Side-chain changes in a minibinder against a bacterial DUF86 protein

The starting design is a 63-residue minibinder that lies against a bacterial DUF86 domain-containing protein, mainly through its second helix. The structures and binding effects described here may be plausible, but all are computed and none is measured.

Target: MQRKTAKYLEDIREAAAAIREFVSGRSLADYRCDAMMRSAVERKFEIIGEAVRRIAAHDPETAARIGDQGRIISFRNVLIHGYDLIDDDEVWRVIHDHLPQLESDIGELLSGK

Starting design: MTPEQEAVARETAEKLVAKGIDFNDFELEIFATFAYRKEFGRPDEGLIASIEYLTRVYHELRQ

The binder's second helix runs along the target helix bearing R71, S74 and V78 and reaches target E90. The binder's first helix and the following loop meet target H81 and the loop holding D84 and L85. Every change is made in the binder and judged against the template, the best design so far, which is initially the starting design.

Design 1 is I21→A + E29→D. Binder I21, in the loop, rests on target H81, and E29, in the second helix, forms a salt bridge with target R71. Swapping in this pair is predicted to leave a weaker binder. No reliable pose emerges, but both side chains are shorter and may fall short of their partners.

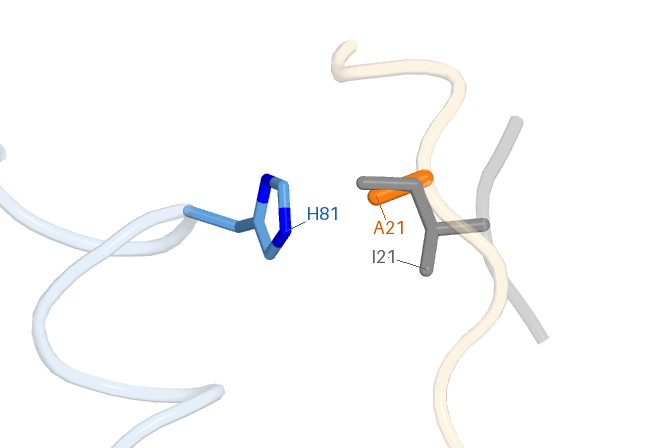
I21→A beside target H81, with the old side chain gray, the new one orange and target residues blue. Each close-up shows one of several predicted models, with close polar atoms joined by dashes; the text counts only contacts that most of the models share.

Design 2 is E27→L + F31→W, both in the second helix. Binder E27 lies against target S74, N77 and V78 and hydrogen-bonds to N77, while F31 covers target V78, G82 and L85. Carrying these changes, the binder is expected to attach far less firmly. Its placement is uncertain. Leucine cannot make the hydrogen bond, and tryptophan may be too large for the shallow site at G82.

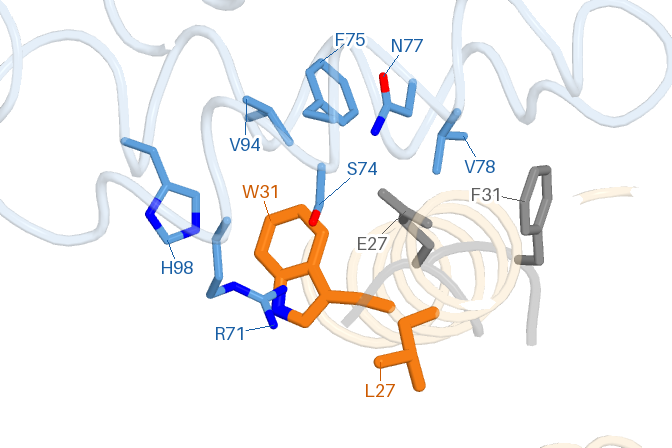
E27→L + F31→W laid onto the earlier pose, with target residues including S74, N77 and V78.

Design 3 is E29→D + I30→S. Binder E29 pairs with target R71, and I30 sits on target S74, F75 and V78. In this variant, predicted recognition of the target is far poorer, with no dependable bound structure. A small polar serine would probably leave the hydrophobic patch at F75 and V78 uncovered, though the shorter acid may also contribute.

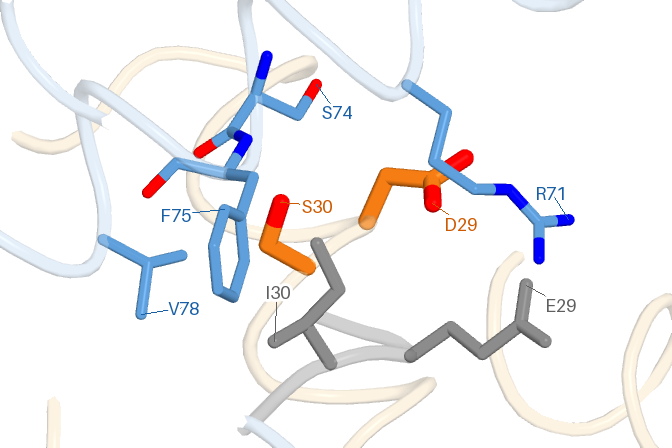
E29→D + I30→S near target R71, S74, F75 and V78.

Design 4 is D25→P + F34→M, both in the second helix. Binder D25 has no stable target contact, whereas F34 touches target V78, L85, I86, D87 and E90. The prediction classes this mutant as affinity-enhancing, and it becomes the template. M34 keeps those contacts except L85, and P25 makes no lasting contact. Flexible methionine may fit the site more easily, and proline may steady the start of the helix, but this design cannot separate the two.

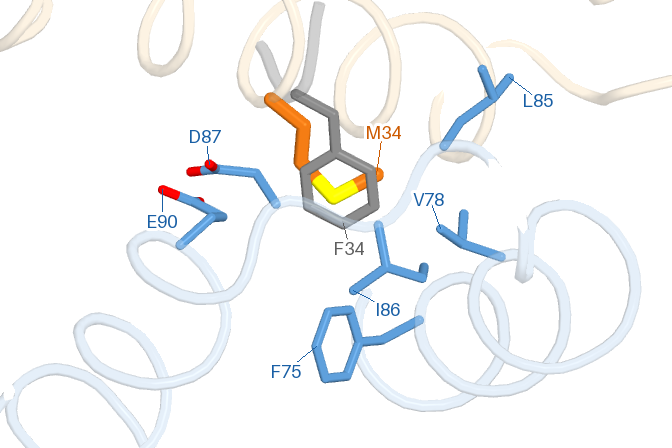
F34→M among target F75, V78, L85, I86, D87 and E90.

Design 5 is E27→I + F31→Y. Binder E27 supplies the hydrogen bond to target N77, and F31 lies over target V78, G82 and L85. Introducing the pair is predicted to give a much weaker binder, and no trustworthy pose is found. As in design 2, position 27 loses its polar end and position 31 grows, so either could be responsible.

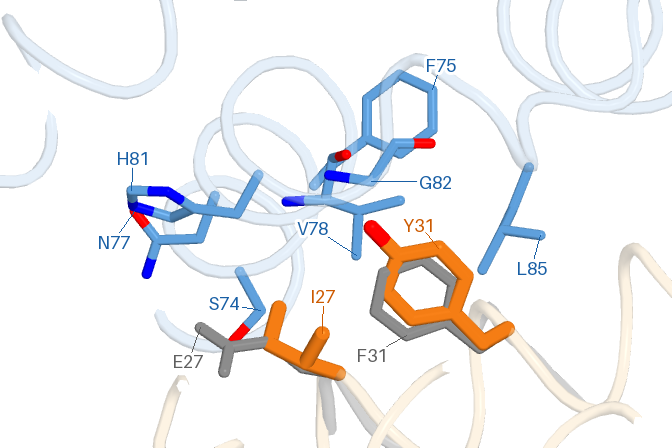
E27→I + F31→Y laid onto the earlier pose, with target residues including N77, V78, G82 and L85.

Design 6 is L16→F + K19→E, in the first helix. Binder L16 touches target L85, while K19 hydrogen-bonds to the backbone of target H81 and forms a salt bridge with D84. With these changes, modelled attachment is far less firm, and the pose is unresolved. Glutamate would likely repel D84, and the larger ring at position 16 may add crowding.

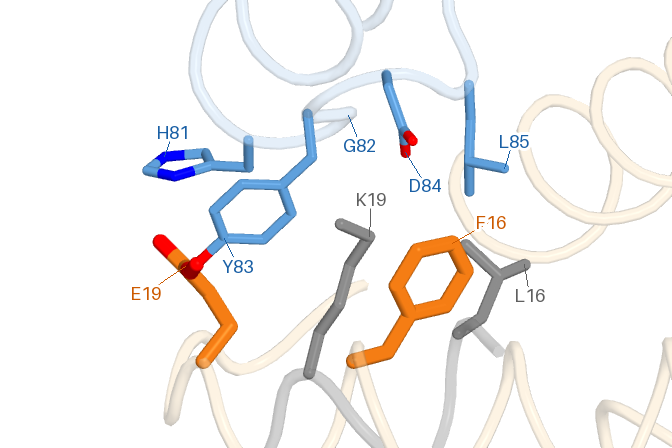
L16→F + K19→E near target H81, G82, Y83, D84 and L85.

Design 7 is M34→V + R37→N. Binder M34 contacts target V78, I86, D87 and E90. R37, further along the helix, lies against target D89 and E90 and forms a salt bridge with E90, close to the like charge of R93. Computed recognition is much poorer in this variant, which has no convincing pose. Valine may lack the reach of methionine, and neutral asparagine cannot keep the salt bridge.

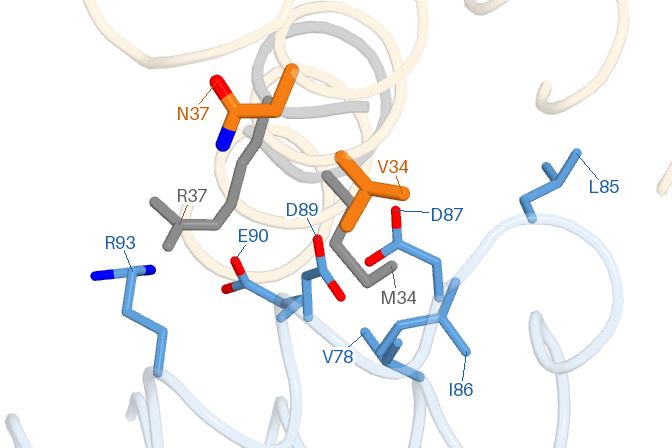
M34→V + R37→N with target residues including V78, I86, D87, E90 and R93.

Design 8 is M34→L alone, at the site formed by target V78, I86, D87 and E90. The mutant is classed as strongly affinity-reducing in the prediction and cannot be placed with confidence. Leucine is also hydrophobic and similar in size, which suggests that the site is sensitive to shape and prefers an unbranched chain.

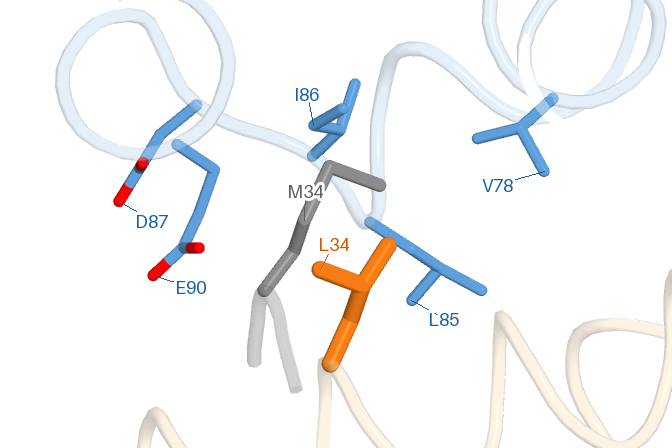
M34→L near target V78, L85, I86, D87 and E90.

Design 9 is P43→D, at a binder loop position with no steady target contact. Swapping in aspartate is predicted to make a stronger binder, and this design becomes the template. D43 also stays clear of the target, while binder R37 stops packing against target D89 and E90 but keeps its salt bridge. The contacts do not explain the gain.

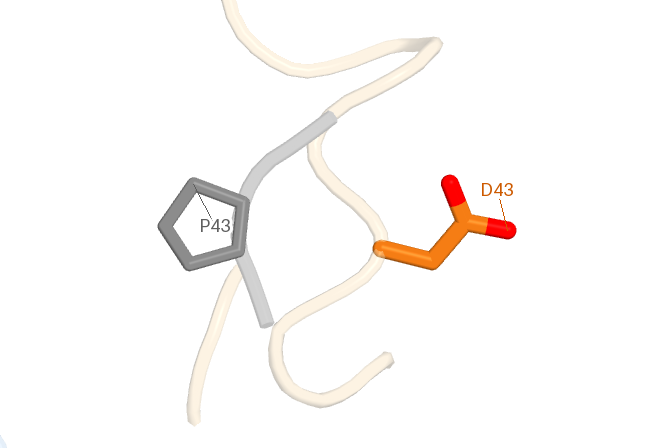
P43→D, with the old binder laid onto the new pose and no target residue close enough to be drawn.

Design 10 is F31→L + R37→E. Binder F31 covers target V78, G82 and L85, and R37 pairs with target E90 near R93. Carrying both changes, the binder is expected to hold much less firmly. L31 keeps V78 and L85 but misses G82, and E37 brings negative charge close to target D87 and E90. Binder N24 also loses its hydrogen bond to target S74, and binder F26 leaves target G70. Charge repulsion and thinner packing are both plausible causes.

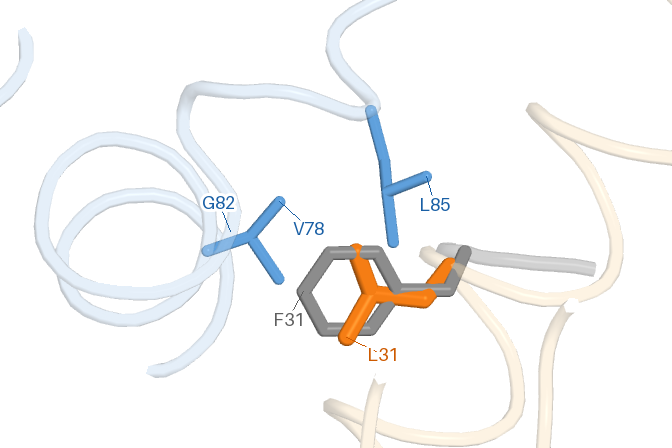
F31→L over target V78, G82 and L85.

Design 11 is K19→N. The binder lysine rests on target H81, hydrogen-bonds to its backbone and pairs with D84. In this variant, predicted recognition is far poorer. N19 keeps the hydrogen bond but loses the packing and the salt bridge, so the hydrogen bond alone appears insufficient.

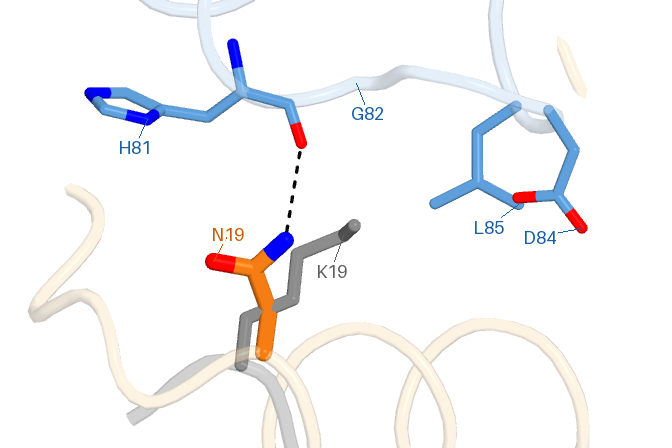
K19→N beside target H81, G82, D84 and L85.

Design 12 is F26→L, early in the second helix, where the binder's ring lies against target G70 and R71. The calculation classes the mutant as affinity-enhancing, and it becomes the template. L26 touches only G70. The smaller side chain may let the helix settle more comfortably, although the contacts give no clear reason.

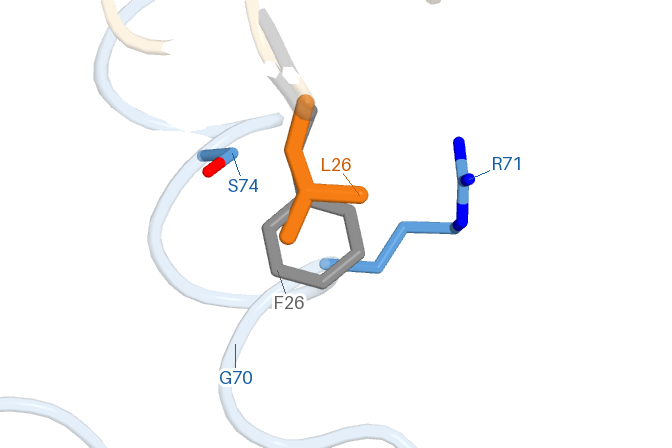
F26→L near target G70, R71 and S74.

Design 13 tests M34→L on this template, where the methionine contacts target I86, D87 and E90. The swap is predicted to leave a much weaker binder, without a reliable pose. The agreement with design 8 suggests that the poor fit of leucine persists despite the changes at binder positions 26 and 43.

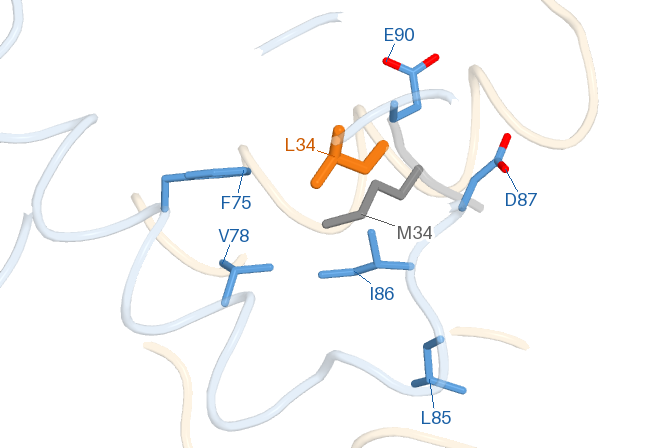
M34→L with target F75, V78, L85, I86, D87 and E90.

Design 14 is K19→N + E27→H. Binder K19 engages target H81 and D84, and E27 lies along target S74, N77 and V78, hydrogen-bonding to N77. Bearing this pair, the binder is modelled as attaching far less firmly, and its position is uncertain. K19→N is already costly alone, so the effect of the histidine cannot be judged.

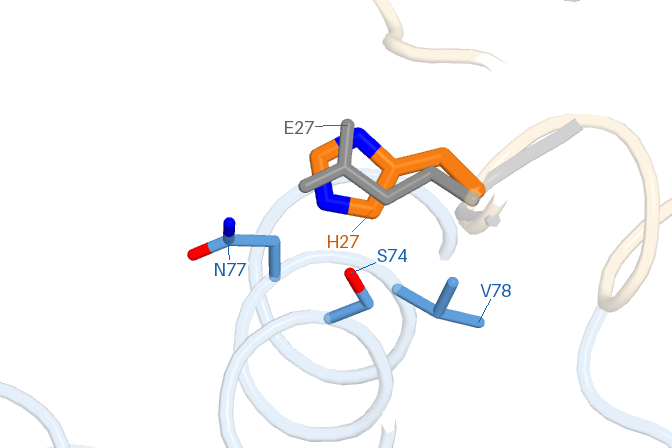
E27→H laid onto the earlier pose, beside target S74, N77 and V78.

Design 15 is T33→D, in the second helix, where the binder threonine only grazes target E90. Expected recognition is much poorer in this variant. D33 places a negative charge near E90, and binder R37 loses its salt bridge to that residue. Repulsion probably disturbs this end of the interface.

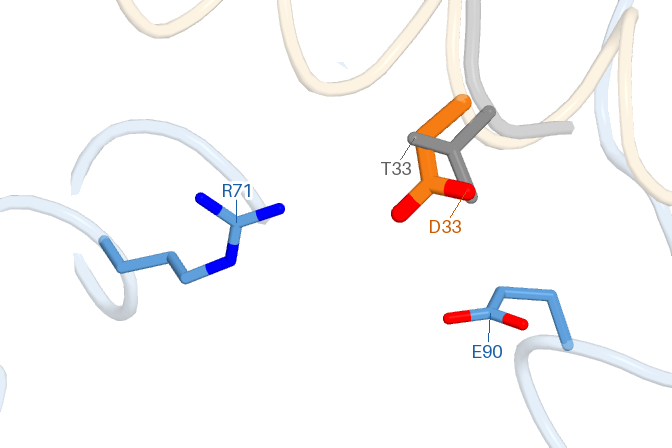
T33→D with target R71 and E90.

Design 16 is K19→R + E45→T. Binder K19 contacts target H81 and D84, while E45, in a loop, has no consistent target contact. The mutant is predicted to be roughly affinity-neutral, and the template stays. R19 keeps the backbone hydrogen bond and the salt bridge, and packs against target L85 instead of H81. Binder L16 loses its contact with L85, and T45 remains away from the target. Another long, positive side chain seems able to stand in for lysine.

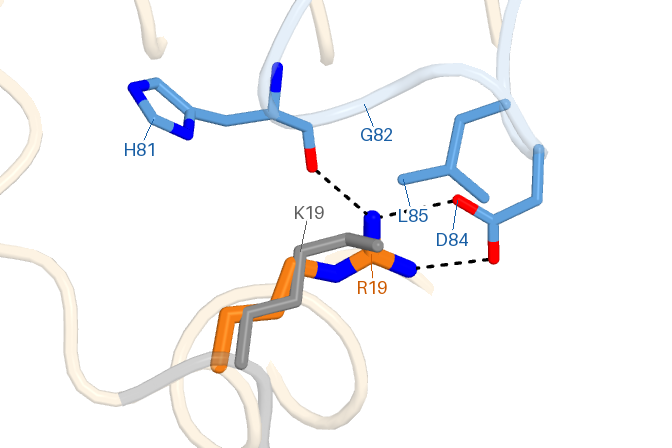
K19→R beside target H81, G82, D84 and L85.

Design 17 is M34→F, which returns the starting residue to the site against target I86, D87 and E90. Restoring it is predicted to give a much weaker binder, with no dependable pose. The rigid ring may fit less well than a flexible chain. This isolates the value of methionine in the present template and suggests that it contributed to the gain in design 4.

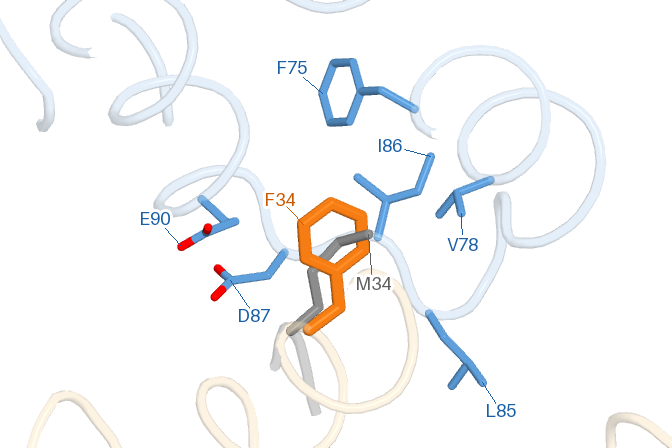
M34→F among target F75, V78, L85, I86, D87 and E90.

The best design overall is design 12, which carries D25→P + F26→L + F34→M + P43→D. It is predicted to bind far better than the starting design, and its interface is modelled with confidence.

Final design: MTPEQEAVARETAEKLVAKGIDFNPLELEIFATMAYRKEFGRDDEGLIASIEYLTRVYHELRQ

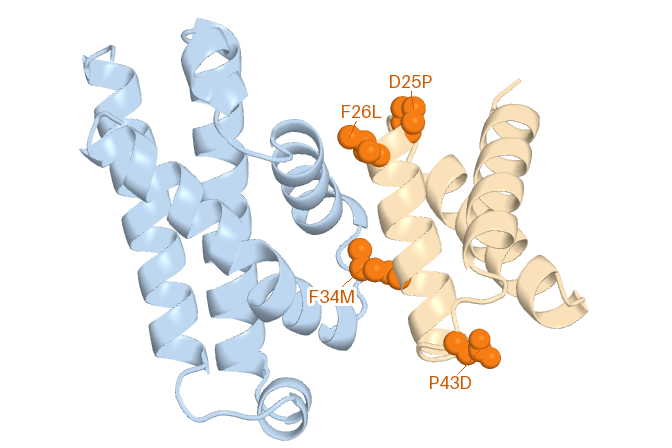
The whole final complex, with the target pale blue, the binder pale orange and side chains that differ from the start as orange spheres.

The predictions favor a binder that covers the target's hydrophobic strip at F75, V78 and L85 and complements the charges around it. Binder I30 and F31 form the center, with L16 on target L85 and I21 and F23 on target H81. Binder E27 hydrogen-bonds to target N77, and E29 pairs with target R71. Positions 16, 21, 27, 29, 30 and 31 are changed only in combination, so their individual importance remains an inference.

The clearest predicted preferences are flexible methionine at binder position 34, against target I86, D87 and E90, and a long, positive side chain at position 19, facing target D84. Leucine is favored over phenylalanine at position 26, and aspartate over proline at position 43, away from the interface. Near target D87 and E90, the favored design keeps positive K38 and R37. The predictions weigh against acids at binder positions 19, 33 and 37, a short neutral residue at 19, and branched or aromatic replacements at 34.